A binder at this site faces a mixed surface: strands and loops where exposed backbone, hydrophobic side chains and charges of both signs lie close together. Any polar group it covers gives up water and needs a new partner, while the nonpolar patches call for a matching shape. The target is a bacterial acyl-CoA thioesterase.

Target sequence: MNKNVFTITVEVRFRDLDAMGHVNNAVYFTYFEEGRKSLFQKISKSSDTSAFNFILAHVSCDYLKPVKLDSRLSLRMWVSEVGRKRFNLKYRLIDMTDESVIYATGESVQVCFDYREHRSVEVSEALKAKLLEYQEADE

Starting nanobody (VHH): QVQLVESGGGLVQAGGSLRLSCAASGSISNANQMGWYRQAPGKQRELVAAIASDDKIYYADSVKGRFTLSRDNAKNTVYLQMNSLKPEDTAVYYCNVAYRRFYWGQGTQVTVSS

Backbone model:
């Protein structure tokens, strides 16, 4: 069995809502960020290399079904591509009790970056090996 | 292809305890979510407790402090310790384990009498 999906639960807070009682469209990106932070923490802990640093070069979200205060959310993430200096993540925000209910989909592009040298760097072999553990074969 | 078999349900008086077990036919160390849901007659299935890829455990508010989710990767088993049971906890309890898709057990009945 392979680990090609990373999952977190997301708590909707009252402050996430707009006047319509729906999660504001900009807040979805903060859910994606929570997922990224959690994934990178897991990769960092399981590696004997230094912490990895990234710049977010692109993020997008498709809004499919409104999220409300009582929605119970699972954020599923995977690696769609590993390039020379960057890698792509994909996101699916679903209902915890019914995986067929999809609230949103998204993607992001992370560029490996060396803040001491102020430049982009290649995806290391150690990082690539960890990212490939989360690469979806058929999506 | 992953089979889940629940056990440990039964009849118990209010205030009592039960321990549910869910044996998986495959390794759970690679699962990205595992936990327990319940469904009372005429109601929607609801989350009781779940653990995700970040190892955080989430509990429904109605069970916090009373129920404890745990796992034993060597035995491929997920547990739900239920203490201080109430009649409102009466339901069929379903084990859930997720990899790329969700797998569900057939359920085990828990009945709490007053």
């Amino acid at each position: 069995m392979n680990k090609n999906v990373f999952t977190i639960t997301v708590e909707v807070r009252f402050r996430d809502l707009d006047a319509m009682g729906h999660v504001n469209n900009a807040v979805y990106f903060t859910y994606f960020e929570e997922g990224r932070k959690s994934l990178f923490q897991k990769i960092s802990k399981s590696s004997d290399t230094s912490a990895f640093n990234f710049i977010l070069a692109h993020v997008s979200c498709d809004y499919l079904k409104p999220v409300k205060l009582d929605s119970r959310l699972s954020l599923r993430m995977w690696v769609s591509e590993v390039g020379r200096k960057r890698f792509n993540l994909k996101y699916r925000l679903i209902d915890m009790t019914d995986e067929s209910v999809i609230y949103a989909t998204g993607e992001s592009v992370q560029v490996c970056f060396d803040y001491r040298e102020h430049r982009s760097v290649e995806v290391s072999e150690a990082l690539k090996a960890k990212l490939l553990e989360y690469q979806e074969a058929d999506e | 292809q992953v089979q889940l078999v629940e056990s440990g349900g039964g009849l118990v008086q209010a205030g009592g305890s039960l321990r549910l077990s869910c044996a998986a036919s495959g390794s759970i160390s690679n699962a990205n979510q595992m936990g327990w849901y319940r469904q009372a007659p005429g109601k929607q299935r609801e989350l009781v407790a779940a653990i995700a890829s970040d190892d955080k455990i989430y509990y429904a508010d109605s069970v916090k402090g009373r129920f404890t989710l745990s796992r034993d990767n060597a035995k491929n088993t997920v547990y739900l310790q239920m203490n201080s049971l109430k009649p409102e906890d009466t339901a069929v309890y379903y084990c859930n384990v997720a990899y790329r898709r969700f797998y569900w057990g057939q359920g085990t009945q828990v009945t709490v009498s007053s």

Residues are numbered sequentially along each chain, not by an antibody scheme. All structures here are models, and every effect on binding is predicted from them rather than measured. Each round edits the parent, meaning the best design so far, and is judged against it.

Round 1 makes N30E/D55W. The nanobody's N30, in CDR1, grazes target M1 and K3, while its D55, in CDR2, forms a salt bridge with target K42. The variant is predicted to bind far more weakly, and the parent stays. No reliable binding geometry emerges, so new contacts cannot be read. Trading a charge partner for a bulky indole is a plausible cost, though the glutamate may contribute.

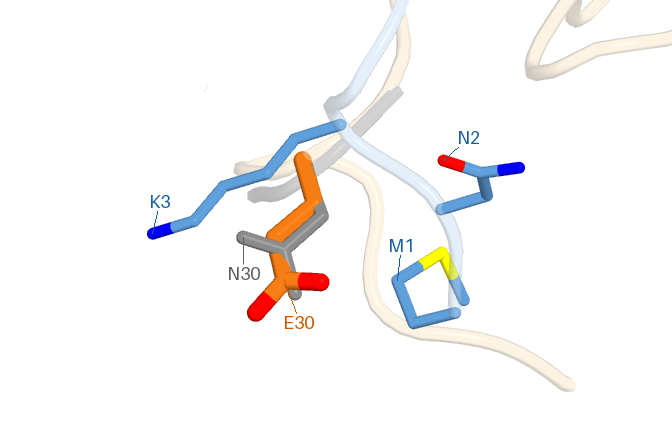
N30E beside target M1, N2 and K3, with the old side chain in gray, the new one in orange and target residues in blue. In every panel, a dashed line is a polar contact in that particular model; a bond that most other predictions lack is treated as absent in the text.

Round 2 tries Y99F/F102Y in CDR3. Y99 hydrogen-bonds through its backbone to target R76. F102 rests against target I94 and E99, and its backbone bonds to E99. Tighter binding is predicted, and this design becomes the parent. F99 keeps the backbone bond. Y102 gains a hydrogen bond to R76 and still lies against E99, but loses the I94 contact and the backbone bond. The new bond may help, as may removing the hydroxyl at 99; the pair cannot be separated.

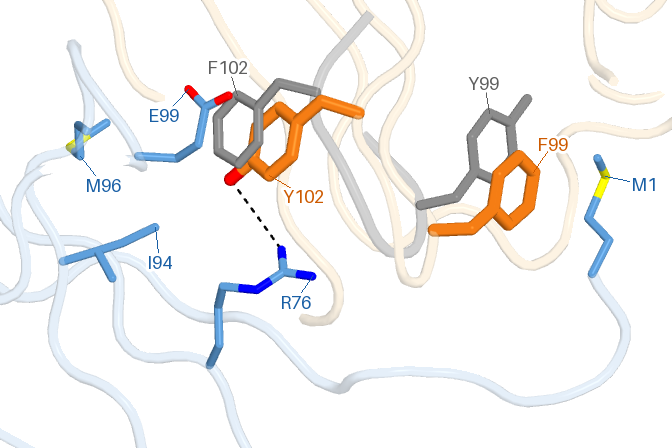
F102Y and Y99F, with target M1, R76, I94, M96 and E99.

Round 3 combines M34A/Y102E. M34, in CDR1, has no lasting target contact, whereas Y102 engages target R76 and E99. Predicted binding is much weaker, with no dependable placement, and both edits are dropped. Glutamate could in principle pair with R76, but it removes the ring and brings negative charge near E99. M34 usually points into a nanobody's core, so alanine might also loosen the loop's support.

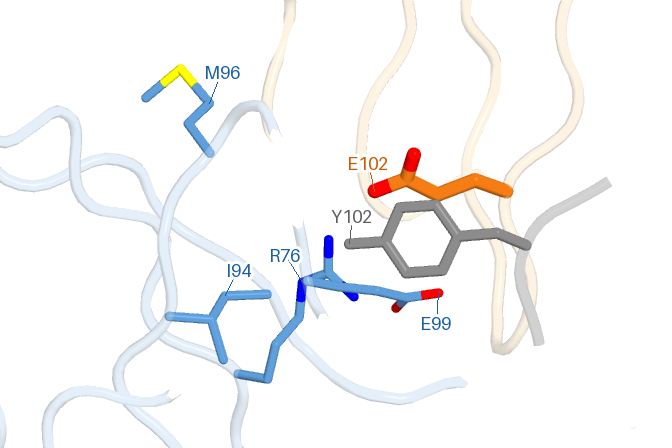
Y102E, with target R76, I94, M96 and E99.

Round 4 replaces neighboring CDR2 aspartates with D54V/D55A. D54 lies against target I8, and D55 only brushes K42 in this parent. The result is predicted to bind far more weakly and is set aside. Its position on the target is uncertain. Valine might seem a natural partner for isoleucine, but the pair removes negative charge near K42 and may disturb a turn, where aspartate often fits well.

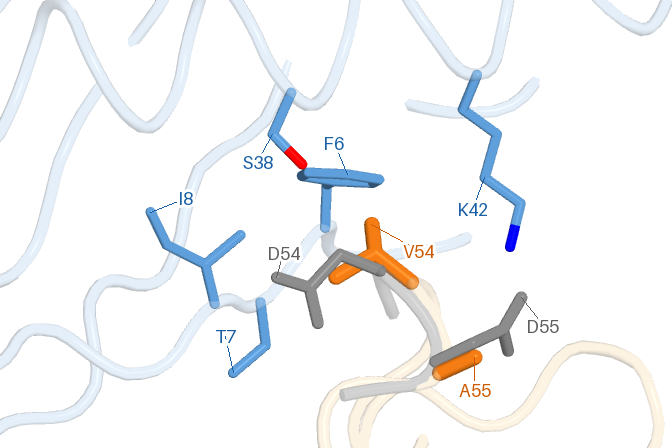
D54V and D55A laid onto the parent's pose, with target F6, T7, I8, S38 and K42.

Round 5 brings S27V/F99I. S27, in CDR1, skims target M1, and F99 makes its backbone bond to R76. The models predict much weaker binding and settle on no convincing complex, so the parent is kept. Isoleucine still has a backbone to offer, but its branching near the main chain could reshape CDR3. This round alone cannot say which edit is responsible.

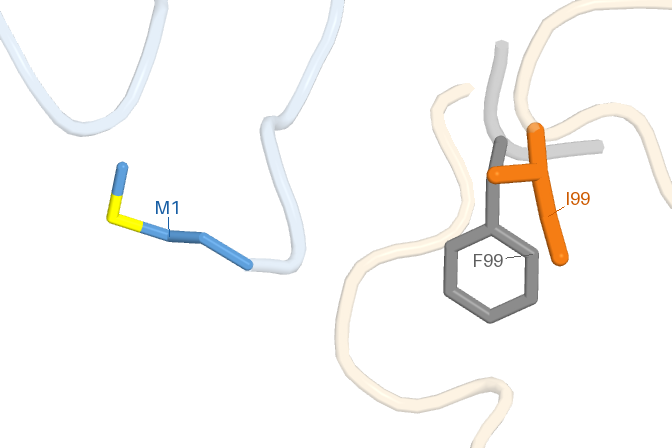
F99I, with target M1.

Round 6 makes F99W/R100P. Both CDR3 residues bond to target R76 through their backbones, and R100 also lies along E136 and E139, forming a salt bridge with E136. This variant is expected to bind far more weakly and is discarded. No new contacts can be trusted. Proline removes the charge and the backbone NH while restricting the loop, and tryptophan may be too large next to it.

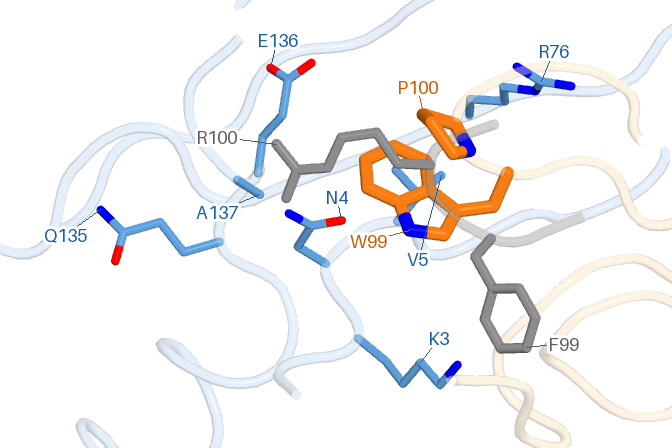
R100P and F99W, with target residues including K3, N4, R76 and E136.

Round 7 pairs N32F/Y58R. N32, in CDR1, sits against target V5 and T7 and hydrogen-bonds to T7 and R76. Y58, in CDR2, leans on target R72 and M96. Binding is predicted to be much weaker, leaving the parent unchanged and the variant without a clear docking position. Phenylalanine cannot make asparagine's side-chain hydrogen bonds, and arginine would put a positive charge near R72. Either could account for the loss.

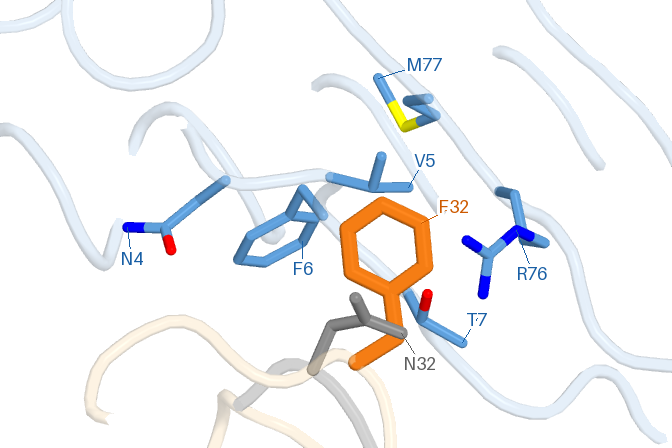
N32F laid onto the parent's pose, with target residues including V5, T7 and R76.

Round 8 tests Q33T/R100A. Q33, in CDR1, has only a glancing contact with target S74, while R100 links to R76 and E136. Again the prediction is far weaker binding, with no well-defined interface, and neither edit is kept. Alanine retains the backbone NH that proline lacked but cannot form a salt bridge. That suggests the arginine side chain matters in this parent, although Q33T could be harmful too.

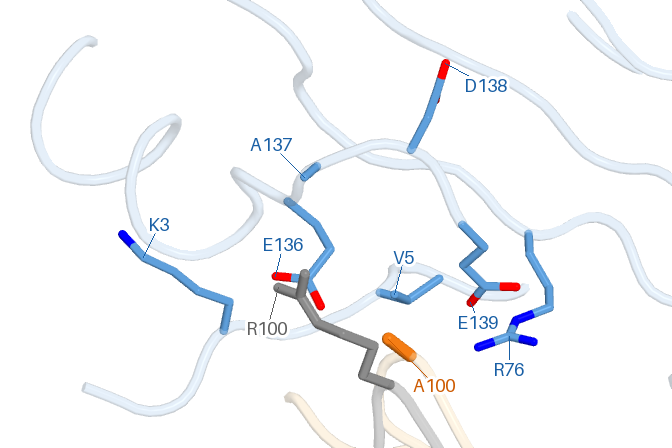
R100A, with target residues including R76, E136 and E139.

Round 9 applies Y58G/F99Y. Y58 covers target R72 and M96, and F99 holds R76 by its backbone. The pair is predicted to bind much more weakly and is not carried forward. The modelled complex is unreliable. Tyrosine at 99 was compatible with the starting interface, so suspicion leans toward glycine, which strips away the ring against M96 and makes the backbone more flexible.

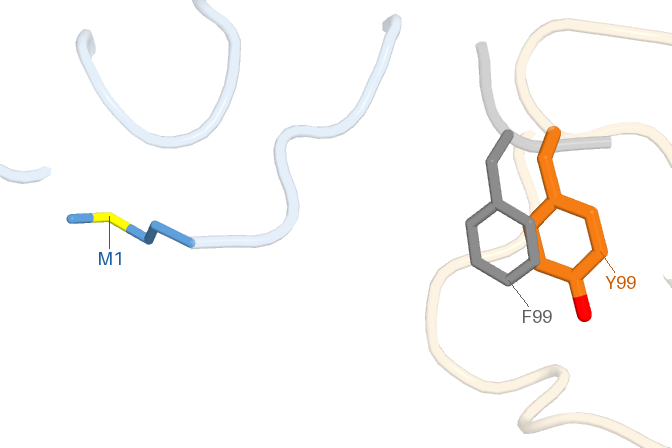
F99Y, with target M1.

Round 10 uses N30G/F99I. Here N30 lightly touches target N4, and F99 has its backbone bond to R76. Far weaker binding is predicted, with no stable arrangement to inspect, and the parent stands. F99I has now fared poorly beside two different edits. This points toward isoleucine being a poor fit, without isolating it.

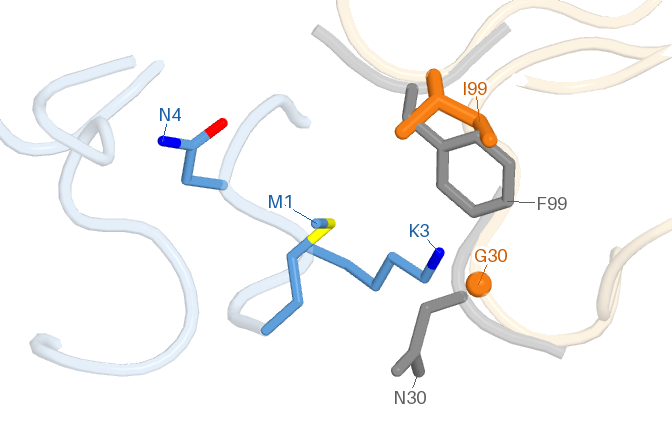
F99I and N30G, with target M1, K3 and N4.

Round 11 introduces Y58W/R100H. The tyrosine contacts target R72 and M96, and the arginine contacts R76, E136 and E139. The variant is predicted to bind much more weakly, finds no credible placement and is dropped. Histidine is shorter than arginine and mostly uncharged at neutral pH, so it probably cannot replace the salt bridge. Tryptophan stays aromatic but may not fit the tyrosine's space.

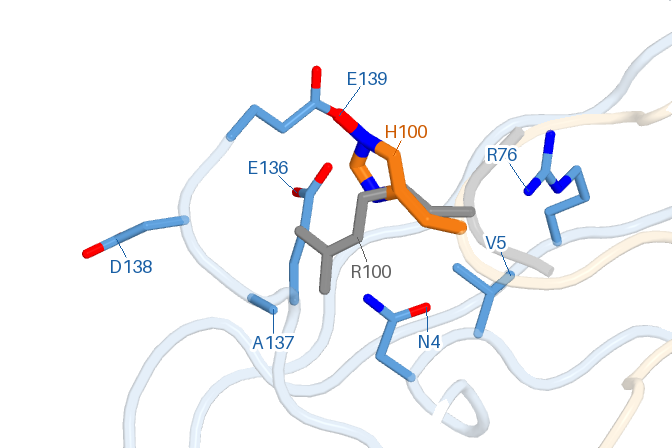
R100H, with target residues including R76, E136 and E139.

Round 12 makes S27V/Y102F. S27 skims target M1, while Y102 hydrogen-bonds to R76 and lies against E99. This design is predicted to bind far more tightly and becomes the parent. V27 has no persistent target contact. F102 gives up the hydrogen bond and nestles against R76, I94 and E99. CDR1 also changes its grip: the N30 backbone bonds to target K42, A31 and N32 settle against N4, and N32 loses its T7 contacts and its packing against V5.

Phenylalanine may suit the nonpolar surface of I94 and the neighboring side-chain stems, while valine may influence CDR1 indirectly. Neither can take sole credit. The result does suggest that F99I was the problem in round 5, and that the gain in round 2 may have come from Y99F.

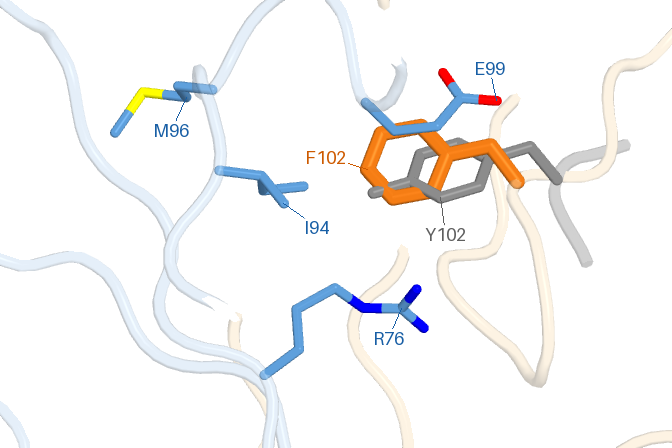
Y102F, with target R76, I94, M96 and E99.

Round 13 tries N32D/S53A. N32 now fits against target N4, hydrogen-bonding to it and to the backbone of V5. S53, in CDR2, lies against target F6 and T7, bonds to the T7 backbone, and reaches K42 through its own backbone. Predicted binding is far weaker, with no trustworthy geometry, so the parent remains. Both edits remove a side-chain hydrogen-bond donor, which could leave target backbone groups without partners.

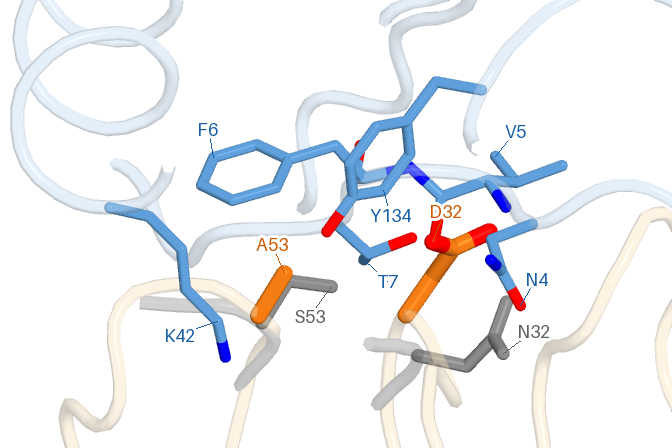
N32D and S53A laid onto the parent's pose, with target residues including N4, V5, T7 and K42.

Round 14 makes S53K/D54Q. S53 is tucked against target F6, T7 and K42, and D54 rests on I8. The models predict much weaker binding and cannot place the variant with confidence, so it is set aside. Lysine probably crowds the serine's niche, and together the edits make the loop more positive beside K42.

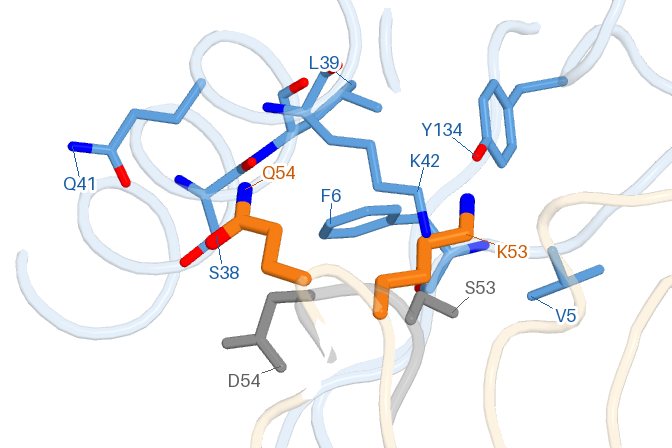
S53K and D54Q laid onto the parent's pose, with target residues including F6, S38 and K42.

Round 15 combines S53Y/A98D. S53 holds the target strand at F6 and T7, and A98, in CDR3, bonds to R76 through its backbone. This variant is predicted to bind far more weakly and is not kept. Its contacts are unresolved. Tyrosine retains a hydroxyl but carries it much farther out, on a bulky ring. Aspartate, though near an arginine, may be poorly oriented to pair with it.

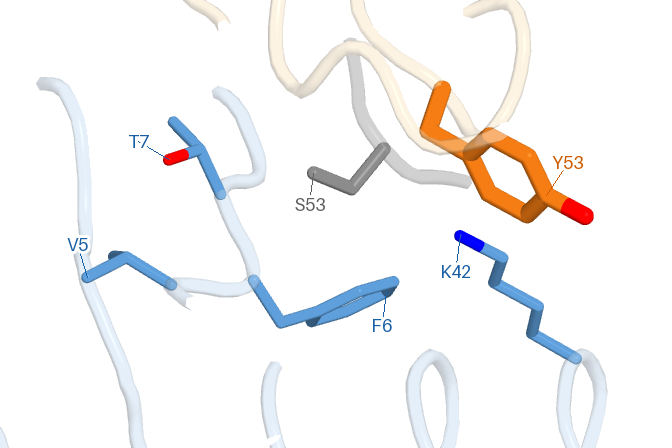
S53Y, with target V5, F6, T7 and K42.

The best design overall comes from round 12. It has a confidently modelled interface and is predicted to bind far more tightly than the start, from which it differs only by S27V/Y99F, since position 102 has returned to phenylalanine.

Final sequence: QVQLVESGGGLVQAGGSLRLSCAASGVISNANQMGWYRQAPGKQRELVAAIASDDKIYYADSVKGRFTLSRDNAKNTVYLQMNSLKPEDTAVYYCNVAFRRFYWGQGTQVTVSS

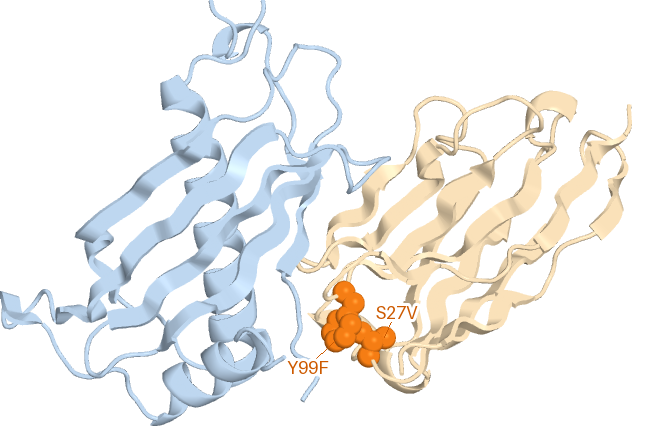
The final complex, with the target in pale blue, the nanobody in pale orange and the side chains that differ from the start as orange spheres.

For this target, the predictions favor small polar side chains along the N-terminal stretch and its strand. Nanobody N32 bonds to target N4 and the V5 backbone, and S53 bonds to the T7 backbone. Beside them, D54 rests on target I8, and D55 supplies a negative partner for K42, which also has the nanobody's R71 close by.

In CDR3, the predictions favor phenylalanine at 99, against target N2, K3 and N4, and at 102, against R76, I94 and E99, with the backbones of 98 and 99 bonded to R76. Framework Y37 and L47, along with Y58, cover the target loop at M96 and T97. Arginine is the cautious choice at 100: every variant replacing it fares poorly, although it has no steady contact in the final model.

The changes to avoid appear to be bulk or lost hydrogen-bond donors at 32 and 53, loss of the CDR2 aspartates, replacement of Y58, isoleucine at 99 and acidic residues at 98 or 102. Because every round changes two residues, these are inferences from pairs of edits, and whether any design really binds remains untested.